Scientist: The target is the ATP-dependent Lon protease from Methylobacterium, possibly just one domain: MNQLRLNVDLCDLAPTFRLWRHDIVHEADTAVALAAIAGGCEPSPETLARAPVLQAWRQTTNWFRQTVLAGIVSEHPTLADGLIRTSALRAIAIDLAWARTSTRFYRLGEPDILDAGAR

The starting design is a 91-residue minibinder: QLSSSYIIKQIFKALSKIYKFLIKFLKALKAKSPDDERKIIDKFIKALKTNYKDFIYQVKTSKDPKKILKSAKDLSDAIKDILKYLEKLLK

Predicted starting complex, target first:
Amino acid sequence: MNQLRLNVDLCDLAPTFRLWRHDIVHEADTAVALAAIAGGCEPSPETLARAPVLQAWRQTTNWFRQTVLAGIVSEHPTLADGLIRTSALRAIAIDLAWARTSTRFYRLGEPDILDAGAR
Amino acid sequence: QLSSSYIIKQIFKALSKIYKFLIKFLKALKAKSPDDERKIIDKFIKALKTNYKDFIYQVKTSKDPKKILKSAKDLSDAIKDILKYLEKLLK
Repeated sequence: MNQLRLNVDLCDLAPTFRLWRHDIVHEADTAVALAAIAGGCEPSPETLARAPVLQAWRQTTNWFRQTVLAGIVSEHPTLADGLIRTSALRAIAIDLAWARTSTRFYRLGEPDILDAGAR
Repeated sequence: QLSSSYIIKQIFKALSKIYKFLIKFLKALKAKSPDDERKIIDKFIKALKTNYKDFIYQVKTSKDPKKILKSAKDLSDAIKDILKYLEKLLK
């Protein structure tokens, strides 16, 4: 941020914009999604159909003590299938059909056997 | 457990962070821009500030999640208009 203000011509601003553009879009989209959820609106079927699937999932914490989901992802737009930890969990459906993280929705499959058994 | 109050705080935190970043970015861009571009940048800054003030007002005073949602959408749209402008200008 400080480097932007002091050392920038239009060429330097372009790399900085490209670096942050997607994060800004993600945060703005997440804010609107969370506002809709707070108002009782569930994500549309079209939105969920585009969302990756997280199987054998469980709630856990990351290094920064944020609640995240761990599980086996598929249909992710940028990640190969396999074991992941999500970004911070922001909302989860009461019926456990979906979750919203800081970056995207996930469709939730079966929870991890240990997590399900804890019920 | 994620309450509506907690969700609203997260929305406020996210949009405030974007707002602060974009104001700083647009001011840095303005400092390096010719006069005609400065007028355009000022228009975007004014629109962003107006929508941010409305969003803060709704978060502080509204008990109606629909009003908070509308103001968040309006602010998000203003943010995306700025991103669209910057994409054209900086490419």

How does it sit?

Colleague: All the structures and outcomes here are computed, with no experiment behind them. Binder helix 1 lays I7, I11, L15, I18, F21, F25 and L29 along a largely hydrophobic, helical stretch from target L13 to A35. Helix 3 packs alongside, its K80 and E87 forming salt bridges with target D29 and R21.

Scientist: What happens with L2I, P65D, L86M and E87L?

Colleague: Binder L2 rests on target R90, P65 on G39, and both L86 and the salt-bridging E87 on F17. Predicted affinity falls sharply. No reliable pose emerges, so the loss of the bridge to target R21 is only one possible cause.

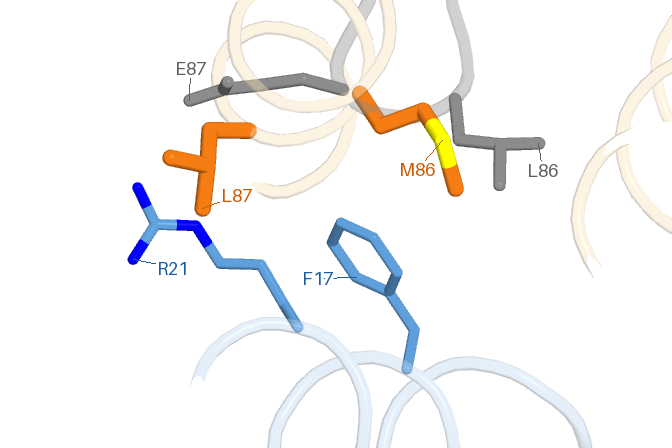
E87L and L86M near target F17 and R21, with old side chains gray, new ones orange and target residues blue. In every panel, a dashed line is a polar contact in that particular model; the description keeps to bonds found in a majority of the models.

Scientist: And L2R, Q10T, A72L and I79L on the starting design?

Colleague: L2 meets target R90, while Q10 grazes target L34 and R90, A72 grazes V32 and A35, and I79 grazes I24. Predicted binding is much weaker, and the binder cannot be placed with confidence. An arginine beside target R90 might be repelled, but four changes obscure the cause.

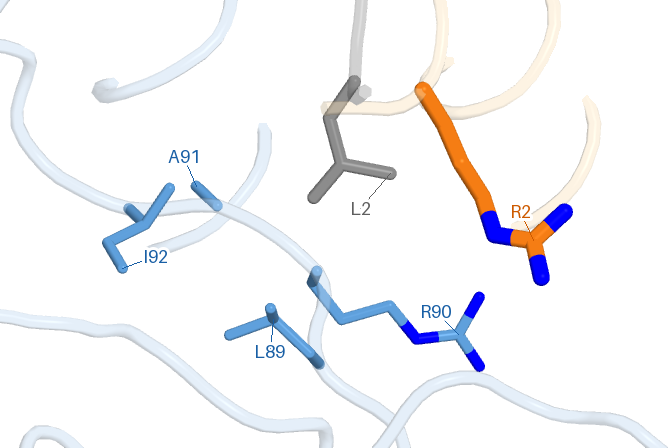
L2R near target L89, R90, A91 and I92.

Scientist: What about Q10W, F21I, P65F and K73M?

Colleague: Q10 brushes target L34 and R90, F21 covers W20 and I24, P65 meets G39, and K73 meets V32. This design is expected to be a weaker binder. W10 and F65 add packing, but I21 trades target I24 for L4, and binder F25 loses target T16. Those losses may outweigh the gains.

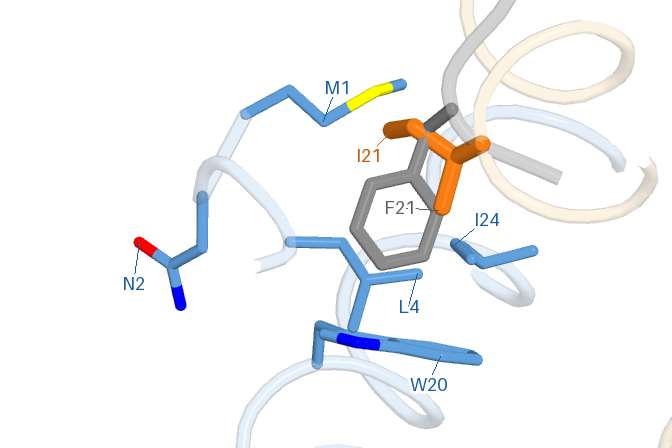
F21I near target L4, W20 and I24.

Scientist: How do I7W, I18E, L29Y and L69W fare?

Colleague: I7 touches target L34, I18 spans I24, E27 and A28, L29 meets L13, and L69 covers A35 and A36. Predicted affinity drops steeply, leaving no dependable pose. Plausibly, glutamate is unwelcome beside target E27, or the large rings crowd the interface.

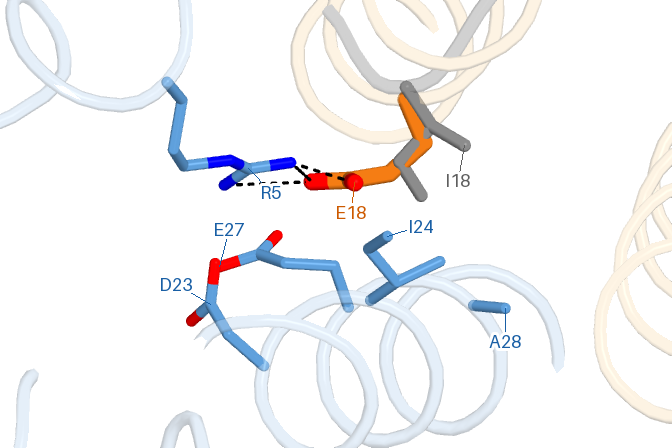
I18E near target D23, I24, E27 and A28.

Scientist: What does binder A14S do alone?

Colleague: The alanine only just reaches target E27. Predicted affinity rises, making this the running best. Serine packs against E27 and hydrogen-bonds to it, suggesting that a small hydroxyl supplies a polar partner with little added bulk.

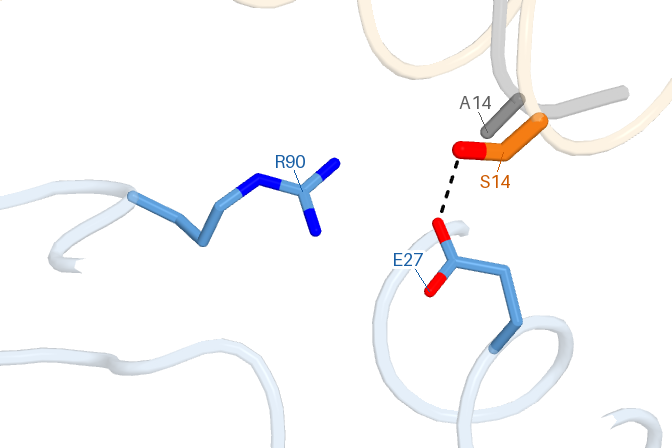
A14S near target E27 and R90.

Scientist: With S14 carried forward, what about L83R and L90R?

Colleague: Binder L83 lies against target I24, and L90 against target A14 and F17. The design is expected to be a far weaker binder. Its placement is uncertain, but burying charges on this nonpolar patch is probably costly.

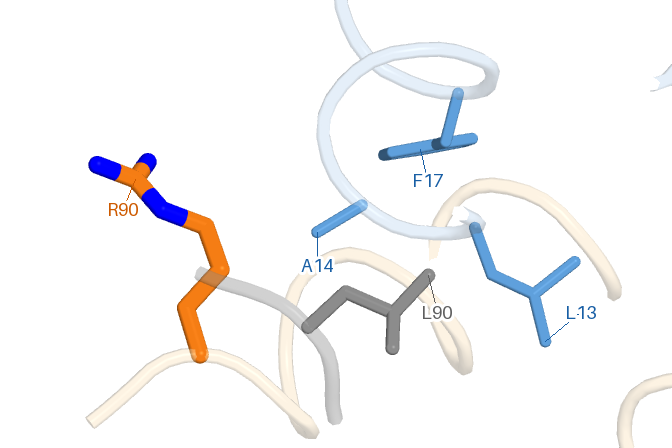
L90R, overlaid on the earlier design's pose, near target L13, A14 and F17.

Scientist: And I11K with S14H?

Colleague: I11 covers target A31, L34 and A35, and S14 bonds to E27. Predicted binding is much weaker, with no trustworthy pose. Lysine may bury a charge, and histidine may not fit where serine does.

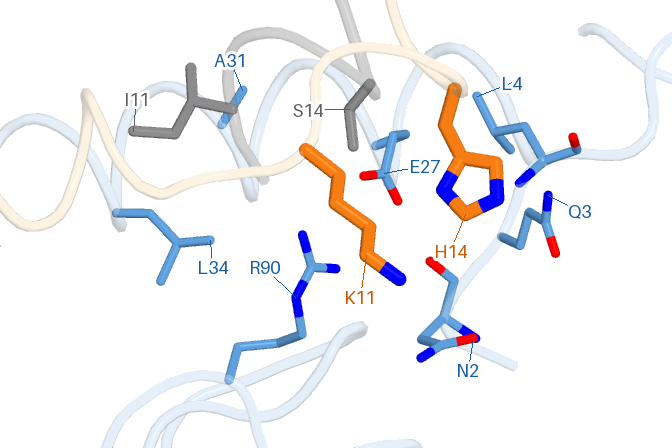
S14H and I11K, overlaid on the earlier design's pose, near target E27, A31 and L34.

Scientist: What comes of I7Y and L15F?

Colleague: I7 now touches target L34 and A38, and L15 touches A31. Predicted binding is stronger, so both substitutions join the running best. Y7 keeps its partners and adds target I37 and A91, while F15 stays on A31. Tyrosine's reach may help, though neither substitution is isolated.

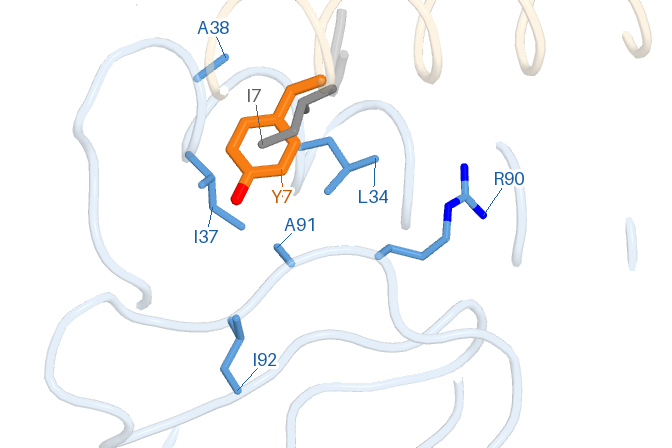
I7Y near target L34, I37, A38 and A91.

Scientist: How about K17R, F21Y, F25S and K91E?

Colleague: Binder K17 has no steady partner, and K91 skims target R21. F21 contacts target L6, T16, W20 and I24, while F25 covers L13, T16 and F17. Predicted affinity falls. R17 gains a salt bridge to target E27, but Y21 loses T16 and W20, and S25 retains only L13. The bridge apparently cannot offset the lost packing.

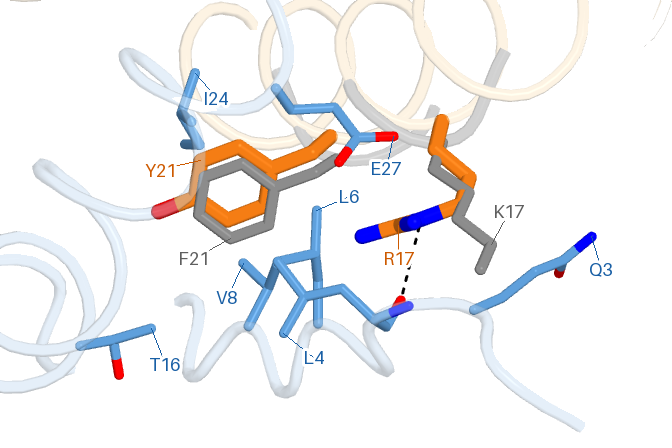
F21Y and K17R near target L4, L6, V8, I24 and E27.

Scientist: And A72Y by itself?

Colleague: A72 lightly touches target V32 and A35. Here predicted affinity falls a long way. Tyrosine packs against A35, but binder K73 loses target V32 and Q10 loses target L34. The ring probably wedges into a space suited to something small.

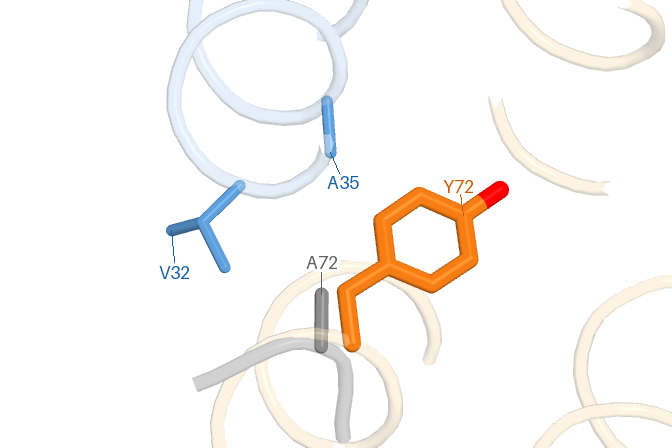
A72Y near target V32 and A35.

Scientist: What happens with S4P, Y6S, I11A and K91I?

Colleague: S4 hydrogen-bonds to the backbone of target A38, Y6 and K91 graze target R90 and R21 respectively, and I11 covers A31, L34 and A35. This is expected to be a stronger binder and becomes the running best. P4 loses that bond, S6 has no steady contact, and A11 keeps only A31. However, I91 packs against target F17 and R18, binder L2 and Y7 engage target I92, and I8 gains target A35. Trimming may let helix 1 settle differently, but the credit cannot be divided.

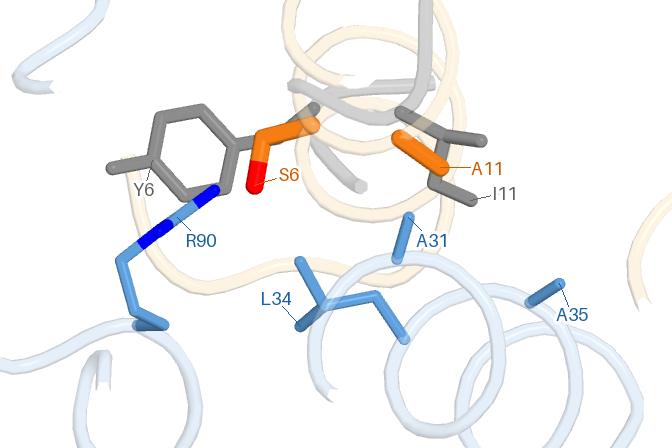
I11A and Y6S near target A31, L34, A35 and R90.

Scientist: From there, what do I8F and F25M do?

Colleague: I8 sits on target A35 and A38, and F25 on L13, T16 and F17. Predicted affinity is about level, so the running best stands. F8 keeps the same partners and M25 holds L13 and F17, suggesting both sites tolerate another sizeable hydrophobic residue.

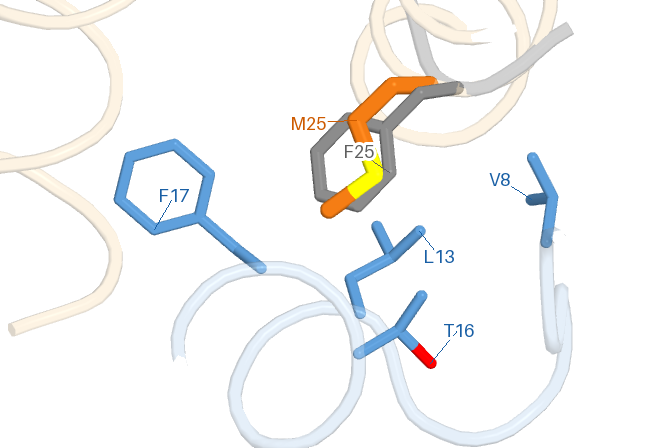
F25M near target L13, T16 and F17.

Scientist: And K17R, F21L, F25Y and L90F?

Colleague: K17 now bonds to the backbone of target N2. F21 spans target L6 to V8, T16, W20 and I24, F25 covers L13, T16 and F17, and L90 meets A14 and F17. Predicted binding hardly changes, and nothing carries forward. R17 loses its partner and L21 keeps only W20 and I24, but Y25 and F90 gain hydrogen bonds to target L13 and R18. Gains and losses may cancel.

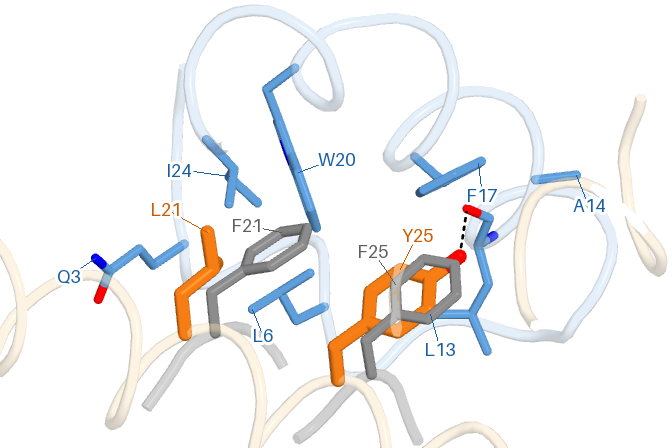
F25Y and F21L near target L13, F17, W20 and I24.

Scientist: What about P4A, L29M, S76L and L83S?

Colleague: P4 skims target A38, and S76 skims A28, D29 and V32, while L29 rests on L13 and L83 on I24. Predicted binding is weaker. A4 and L76 pack more closely and M29 keeps its partner, yet both S83 and binder I18 lose target I24. Uncovering that hydrophobic residue is a plausible cost.

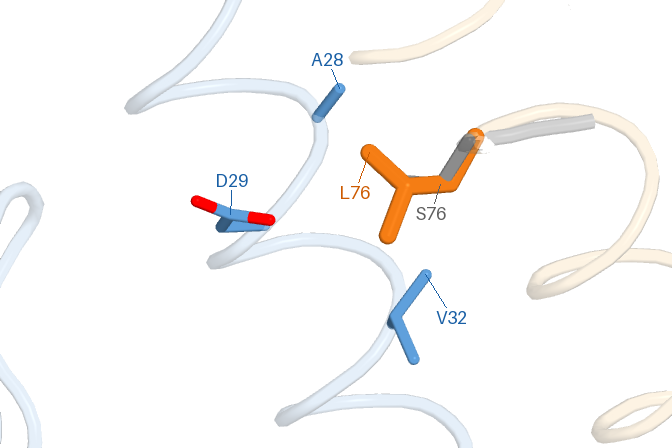
S76L near target A28, D29 and V32.

Scientist: How do F15H, F21Y, A72V and L83F compare?

Colleague: F15 covers target A28 and A31, F21 reaches from the L6 loop to I24, A72 brushes V32 and A35, and L83 meets I24. The prediction is for a much weaker binder. V72 and F83 gain contacts, but H15 keeps only target A31 and Y21 only W20. Extra bulk on helix 3 may disturb the seating of helix 1.

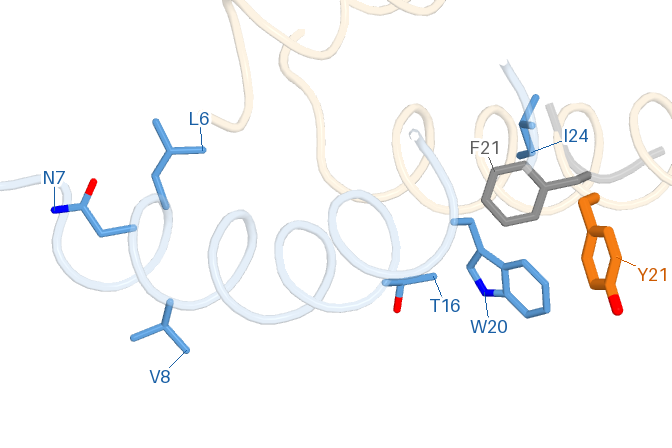
F21Y near target L6, V8, T16, W20 and I24.

Scientist: And Q10R with L90R?

Colleague: Q10 packs against target L34 and hydrogen-bonds to both backbone and side chain of target R90. Binder L90 covers target A14 and F17. Predicted affinity falls. The pose shifts, R10 keeps the backbone bond but sits near the like charge of target R90, and the binder's own R90 finds no steady partner. Repulsion and lost packing could both contribute.

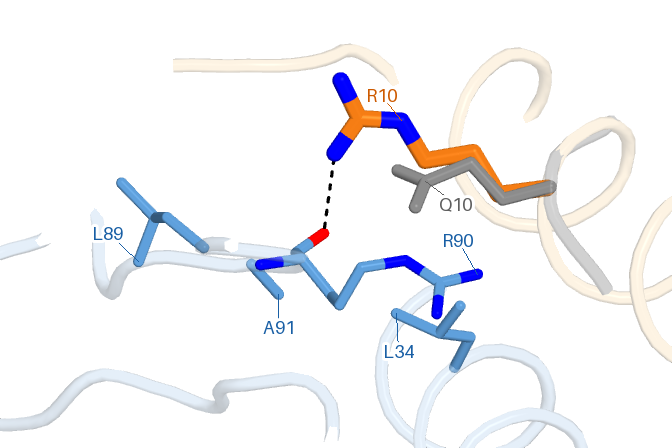
Q10R near target L34, L89, R90 and A91.

Scientist: Which design is best overall?

Colleague: The one carrying S4P, Y6S, I7Y, I11A, A14S, L15F and K91I, with a confidently modelled interface and far stronger predicted binding than the start: QLSPSSYIKQAFKSFSKIYKFLIKFLKALKAKSPDDERKIIDKFIKALKTNYKDFIYQVKTSKDPKKILKSAKDLSDAIKDILKYLEKLLI

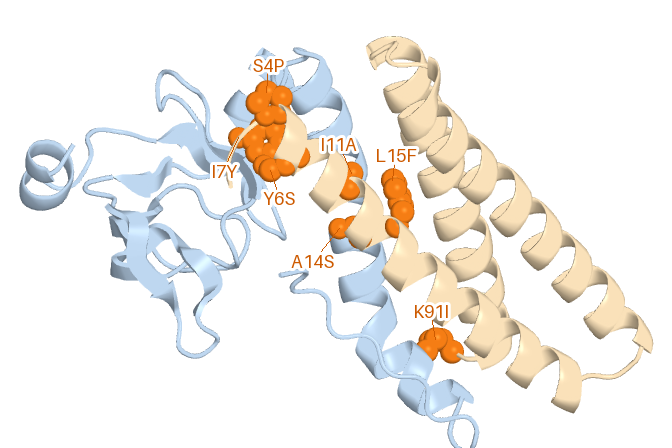
The final complex, with the target pale blue, the binder pale orange and side chains that differ from the start as orange spheres.

Scientist: So what does this target want from a binder?

Colleague: The predictions favor a long hydrophobic face across two helices. On helix 1, Y7 reaches target L34, I37 and A91, F15 covers A28 and A31, I18 and F21 share I24, and F25 covers L13 and F17. On helix 3 and its tail, L83 meets target I24, while L86, L90 and I91 surround F17. Binder positions 8, 21, 25 and 90 tolerate some other sizeable hydrophobic residues, although both designs with Y21 lose predicted affinity.

Polar residues suit places with a matching partner, most clearly binder S14 at target E27. The best design also keeps Q10, K80 and E87, paired with target R90, D29 and R21.

The predictions favor keeping binder position 72 small, and alanine suffices at 11. They disfavor designs with charges at binder 11, 18, 83 or 90, or an arginine facing target R90, though that evidence comes from combined substitutions.